A binder for this DUF721 domain-containing protein faces a mixed chemical problem. The site combines greasy helical side chains, small polar serines, a strand with exposed backbone and a loop at the start of the chain. Covering it means displacing water from polar and nonpolar groups alike.

Target sequence: MNAHTSRQHLPLSLQEAAQASPVLAHLSELSRESQARLLAIRPILPAVLHPAVLAGPIEGRNWCLIVKNNAAAAKIRQLLPAFETRLRSQGLPVDSIRIKVQSPAN

The starting design, an 88-residue minibinder with three helices: SSSLSEEEIEEYIEEFEEAIREQLKILYKVLGITEKEKEEAEEQVLQYLFNFEVYVEKNGLLGEEGFDKLVDEMARVIIKSILEERKQ

Predicted starting complex, target first:
Amino acid sequence: MNAHTSRQHLPLSLQEAAQASPVLAHLSELSRESQARLLAIRPILPAVLHPAVLAGPIEGRNWCLIVKNNAAAAKIRQLLPAFETRLRSQGLPVDSIRIKVQSPAN
Amino acid sequence: SSSLSEEEIEEYIEEFEEAIREQLKILYKVLGITEKEKEEAEEQVLQYLFNFEVYVEKNGLLGEEGFDKLVDEMARVIIKSILEERKQ
């Protein structure tokens, strides 16, 4: 595992994204940053809620969580202060966490 | 920059979503992507779309060449990520 994560073995998709399109490189970085934060809080997120949460958009230190239903959102909203504390301790601080409930589409 | 309505942005993002999913469908068939792997790709598609929507709100629409290039490159990045996880 660690030998495969050396600088010489970085996934080609990330390197290709950075060279092929500035927009894609930017979106890939934002996705990585948001996913890293979701992974950091998962240990304190009740396991039953894991499938209901997706990493959402991130703008600087303003993070959004996408939540699949209102019941899950209500529970997650109560945990936000703990998430912020956890993220700070993990070196991934945020200024805010917004919750967006997956709205009805078309 | 032009003043885009929420409806115009939503329609544009839906058009992009259709394009990326069409591209991925072709790649899934060619590369034998499993149903589990398609679920993982779906999560990545959603993450990219949410970020792209914010990008479009701030920066406006891409040109036709930019749209097509982004669709192609994003699909390839998602697929490469899936294939790399297959290898562990």

All structures and binding outcomes here are computed predictions, not measurements. Each trial edits the parent sequence, meaning the best design so far.

## Trial 1: Asn51 to Lys

Binder Asn51 touches target Leu30 and hydrogen-bonds to Ser31. Would Lys change binding? Yes, it is predicted to weaken it. Lys reaches the backbone of target Ala55 and Gly56, but the binder shifts and its Gln47 loses a hydrogen bond to target Gln35. A long, charged side chain may be hard to accommodate here.

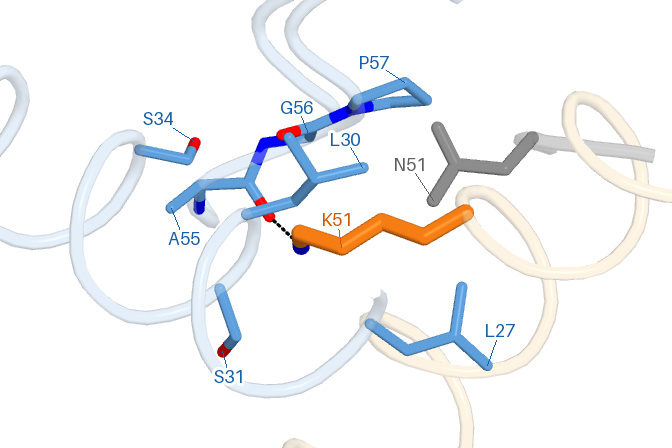
Asn51 to Lys near target Leu30, Ser31, Ala55 and Gly56, with the old side chain gray, the new one orange and the target blue. Each close-up shows one of several predicted models, with close polar atoms joined by dashes; the text follows the consensus of the predictions, so the two can differ.

## Trial 2: Leu31 to Tyr, Gln47 to Asn

Binder Leu31 has no lasting target contact, while Gln47 hydrogen-bonds to target Gln35. Do these edits damage the interface? No, they likely benefit binding, and both carry forward. Tyr31 meets target Pro11, and Asn47 bonds to target Ser31, Ser34 and the Ala55 and Gly56 backbone. The shorter amide may suit this polar patch, though either edit could be responsible.

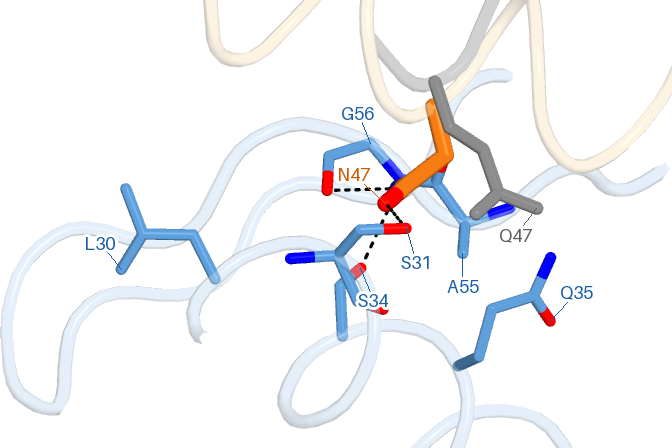
Gln47 to Asn near target Ser31, Ser34 and Gln35.

## Trial 3: Tyr48 to Val, Asn51 to Ile

Binder Tyr48 covers target Leu27, Ser28 and Ser31, while Asn51 touches target Leu30 and Pro57 and bonds to the Ile58 backbone. Would ordering this pair give a better binder? No, a far worse one is predicted. No reliable bound arrangement emerges, so lost aromatic surface and hydrogen bonds are only a plausible explanation.

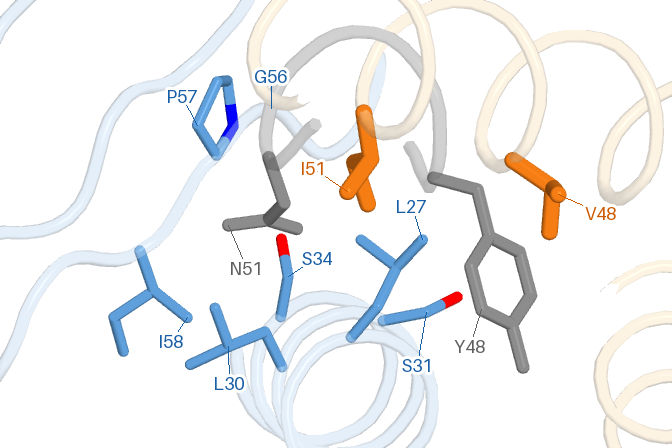
Tyr48 to Val and Asn51 to Ile, with target Leu27, Leu30 and Pro57.

## Trial 4: Asn47 to His, Arg76 to Thr

Binder Asn47 links the target's serines to its strand, while Arg76 has no regular partner. Is this pair an upgrade? No, a predicted downgrade. His47 rests against target Ala55 without the old hydrogen bonds, the likeliest cost, and Thr76 stays unengaged.

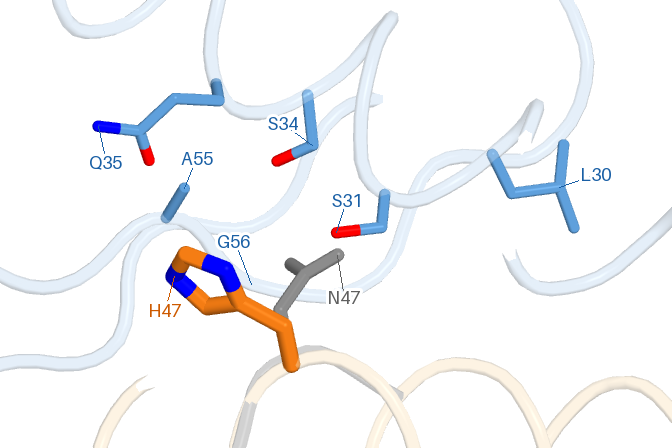
Asn47 to His near target Ser31, Ser34 and Ala55.

## Trial 5: Tyr48 to Met, Met74 to Val

Binder Tyr48 lies along the target helix, hydrogen-bonding to Ser28, and Met74 presses on target Leu24. Would these edits alter binding? Yes, it weakens in the prediction. Met48 keeps only target Leu27, and Val74 just grazes Leu24. Thinner packing at either position could be to blame.

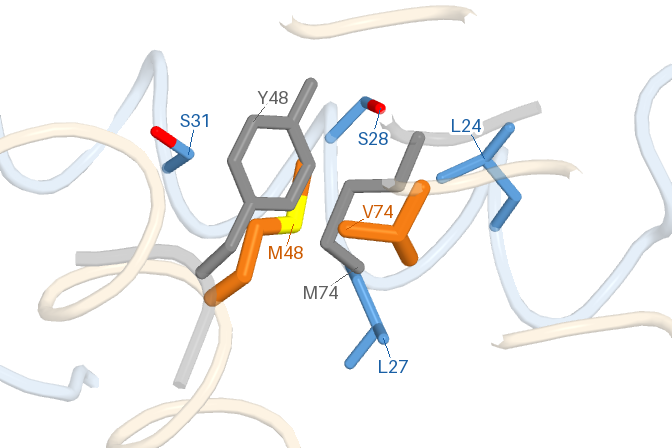
Tyr48 to Met and Met74 to Val near target Leu24, Leu27 and Ser28.

## Trial 6: Glu43 to Lys

Binder Glu43 forms a salt bridge with target Arg42. Does reversing its charge harm the interface? No, binding likely holds, and the parent sequence stays. Lys43 loses the bridge and merely brushes target Leu54. Either the bridge is worth little, or new contacts with target His9 and Pro11 elsewhere compensate.

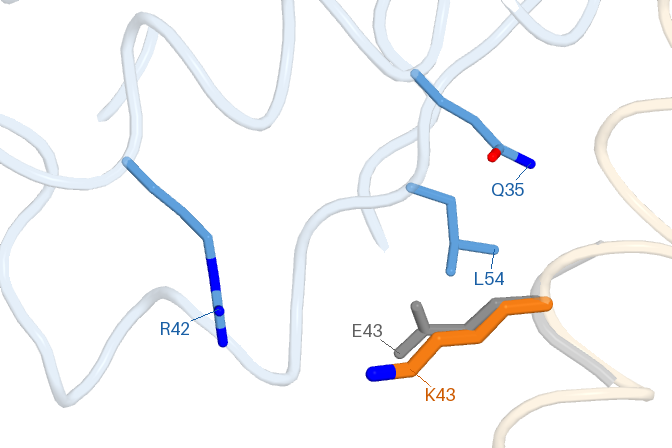
Glu43 to Lys near target Arg42 and Leu54.

## Trial 7: Lys80 to Ser

Binder Lys80 has no consistent hold on the target. Would ordering Ser give a better binder? Yes, by prediction, and the edit is kept. Ser80 only skims target Pro11, Leu12 and Ser13, which hardly explains the gain. Perhaps a small, neutral residue leaves the loop more room.

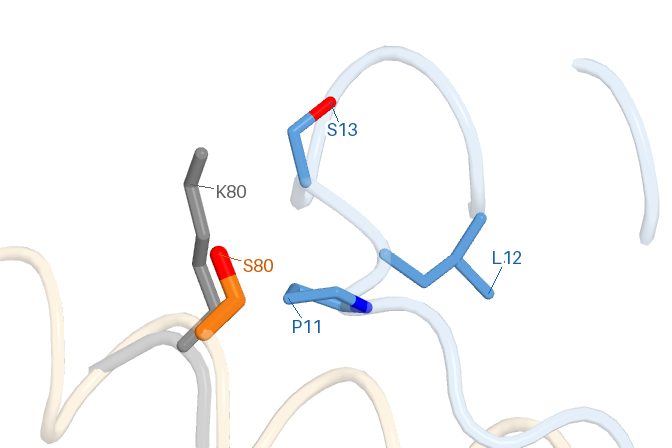
Lys80 to Ser near target Pro11, Leu12 and Ser13.

## Trial 8: Lys25 to Glu, Asn51 to Gln

Binder Lys25 is unengaged, while Asn51 sits between target Leu30 and Pro57, bonding to the Ile58 backbone. Is this an upgrade? Yes, a predicted upgrade, and both edits join the parent sequence. Gln51 retains those contacts, adding target Ser31 and a bond to the Gly56 backbone. Extra reach without charge probably helps, although Glu25, also unengaged, could contribute indirectly.

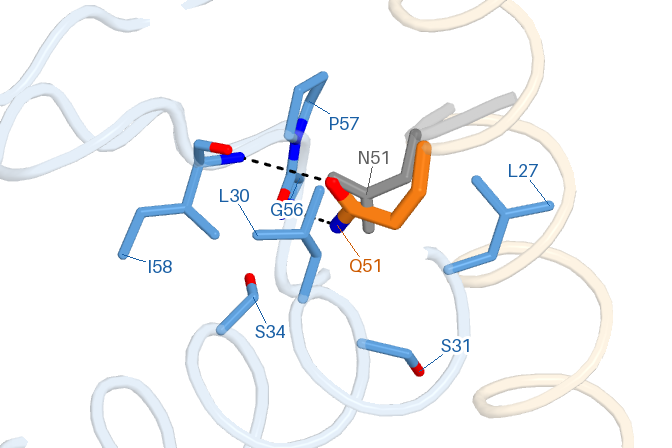
Asn51 to Gln near target Leu30, Gly56, Pro57 and Ile58.

## Trial 9: Phe52 to Met, Lys69 to Val

Binder Phe52 leans on target Leu27, and Lys69 bonds to the backbone of target Ala20. Would this pair bind any differently? Yes, far more weakly, as modelled. Met52 scarcely reaches Leu27, Val69 loses contact, and interactions with target Arg7 fall away elsewhere. Both the ring and the hydrogen bond may help seat the binder.

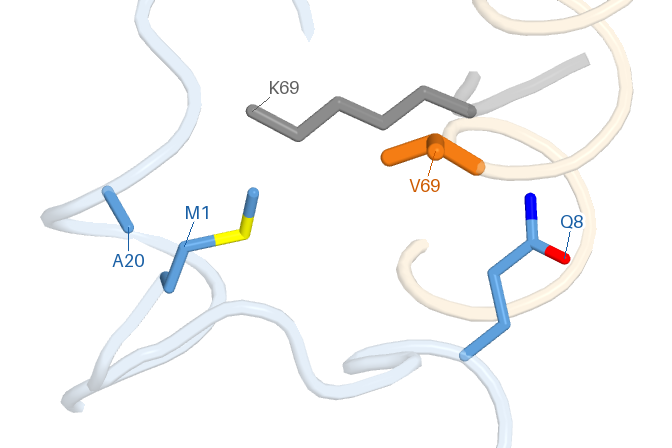
Lys69 to Val, with target Met1, Gln8 and Ala20.

## Trial 10: Phe50 to Trp, Met74 to Tyr

Binder Phe50 nestles among target Leu54, Gly56, Pro57 and Ile66, and Met74 meets target Leu24. Do these larger residues damage the interface? Yes, binding likely suffers. Both keep their partners and Trp50 adds target Ala55, but binder Tyr48 and Gln51 lose contacts. The bulk may displace its neighbours.

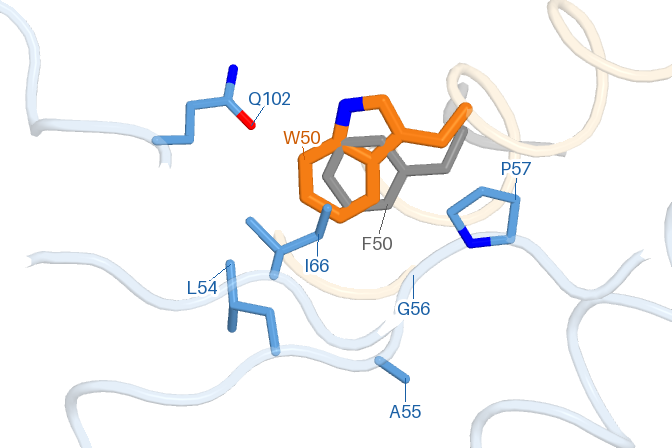
Phe50 to Trp near target Leu54, Pro57 and Ile66.

## Trial 11: Gln23 to Arg, Met74 to Ile

Binder Gln23 touches target Arg7, and Met74 touches target Leu24. Would ordering these edits buy a better binder? No, an equivalent one is expected, so neither is kept. Arg23 grazes target Gln8, and Ile74 grazes target Leu24 and Leu27. Gains elsewhere at target Pro11, Leu12 and Leu24 may offset losses at Arg7 and His9.

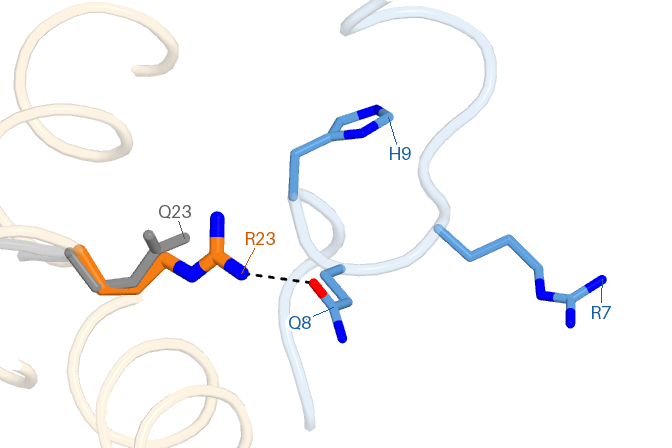
Gln23 to Arg near target Arg7, Gln8 and His9.

## Trial 12: Ser3 to Gly, Met74 to Ile

Binder Ser3 sits in a loop without a target partner, and Met74 still rests on target Leu24. Is this pairing an upgrade? Yes, a computed upgrade, and both edits carry forward. Gly3 stays unengaged and Ile74 touches lightly, but binder Glu73 gains target Leu24, while Ser80 settles against target Pro11 and Leu12. Those gains also appear in trial 11, suggesting that Ile74 helps other residues fit, here without the accompanying losses.

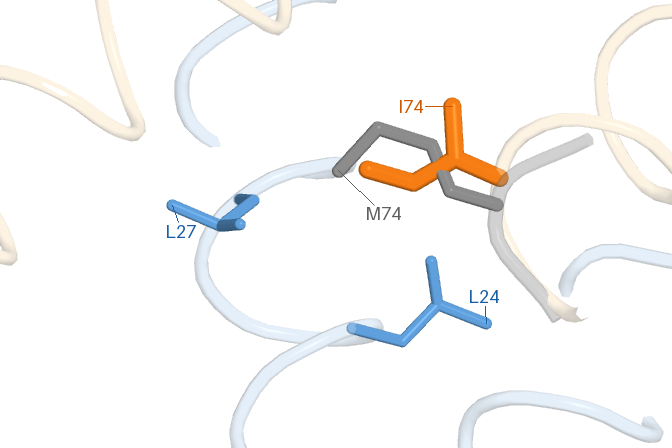
Met74 to Ile near target Leu24 and Leu27.

## Trial 13: Phe50 to Tyr, Leu70 to Met

Binder Phe50 covers the patch around target Pro57, and Leu70 meets target Val23, Leu24 and Leu27. Would these edits change binding? Yes, it is predicted to be far weaker. Tyr50 loses target Leu54 and Gly56, and Met70 loses target Leu27. A hydroxyl may sit poorly on this greasy patch, and Met may fit less snugly, but the effects cannot be separated.

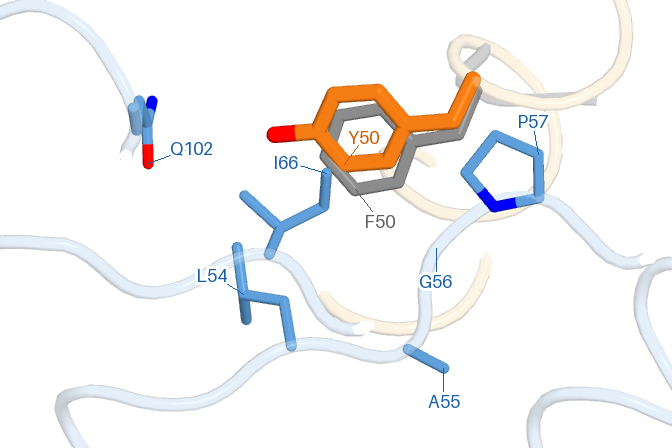
Phe50 to Tyr near target Leu54, Gly56, Pro57 and Ile66.

## Trial 14: Leu27 to Ala, Asn47 to Arg

The binder's own Leu27 touches target His9, and Asn47 now bonds to the backbone of target Ser31. Does this pair hurt the interface? Yes, binding likely suffers. Ala27 loses contact, Arg47 turns to target Gln35, and salt bridges to target Arg7 and Arg42 disappear. Ala may be too short, Arg too long, or both.

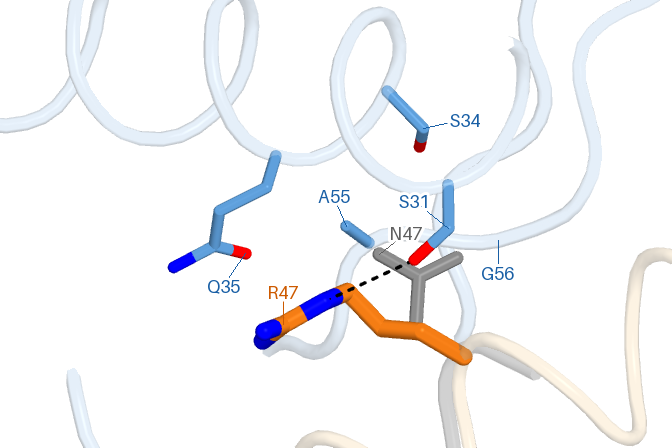
Asn47 to Arg near target Ser31 and Gln35.

## Trial 15: Tyr31 to Phe, Glu64 to Asp

Binder Tyr31 lies against target Pro11 and bonds to the His9 backbone, while Glu64 has no stable partner. Would ordering this version give a better binder? No, a worse one is predicted. Phe31 keeps Pro11 but lacks the hydroxyl for that bond. This is the likelier cause, since Asp64 remains unengaged.

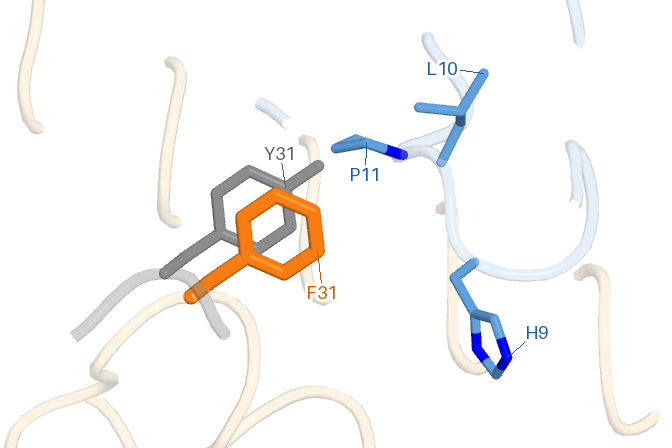
Tyr31 to Phe near target His9, Leu10 and Pro11.

## Trial 16: Asn47 to Thr

Binder Asn47 sits against target Ser31 and bonds to its backbone. Is Thr an upgrade? No, a predicted downgrade. It bonds to target Gln35 and the Ala55 backbone, but binder Gln51 loses target Ser31 and its bond to Gly56. The new bonds seem to come at a neighbour's expense.

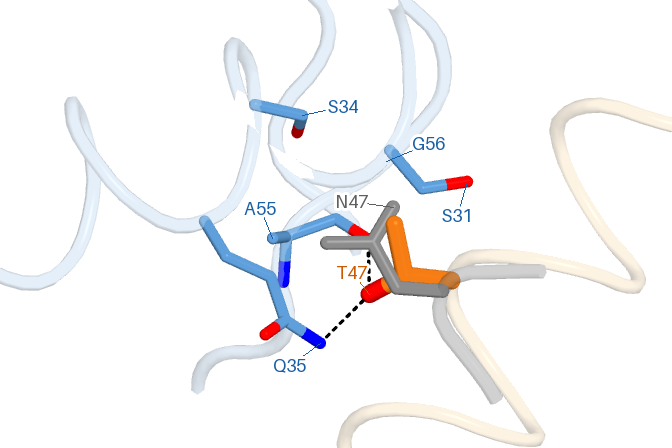
Asn47 to Thr near target Ser31, Gln35 and Ala55.

## What this target wants

The best design comes from trial 12 and is predicted to bind far better than the start. It carries Ser3 to Gly, Lys25 to Glu, Leu31 to Tyr, Gln47 to Asn, Asn51 to Gln, Met74 to Ile and Lys80 to Ser.

Final sequence: SSGLSEEEIEEYIEEFEEAIREQLEILYKVYGITEKEKEEAEEQVLNYLFQFEVYVEKNGLLGEEGFDKLVDEIARVIISSILEERKQ

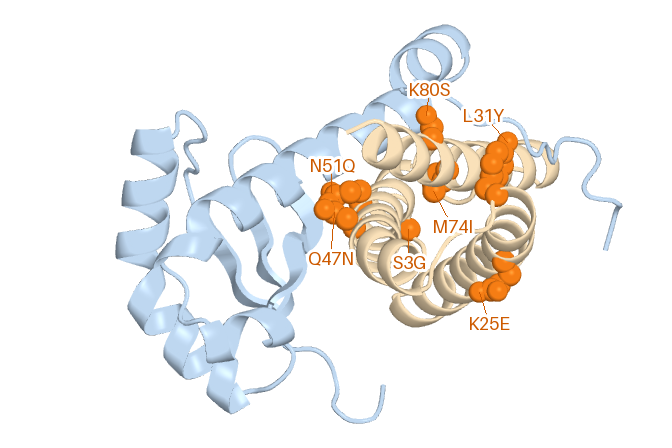
The final complex, with the target pale blue, the binder pale orange and the changed side chains as orange spheres.

The predictions favor neutral amides where the binder's second helix meets the target's helix and strand: a short Asn at 47 and a longer Gln at 51, both bonding to backbone. Around them, they favor binder Phe50 on the target's Pro57 patch, and binder Tyr48, Phe52 and Leu70 around target Leu27. Along the target's loop, they favor Tyr with its hydroxyl at binder position 31 and a small Ser at 80, with Ile74 possibly helping the third helix settle. The salt bridge from binder Glu43 looks dispensable.

The clearest things to avoid in the binder are Lys at 51 and Thr at 47, each tested alone. Paired edits also caution against His or Arg at 47, Ile at 51, Trp or Tyr at 50, Met at 70, and removing the rings at 48 and 52. Overall, the predictions favor side chains that fit their own patch while leaving their neighbours' contacts intact.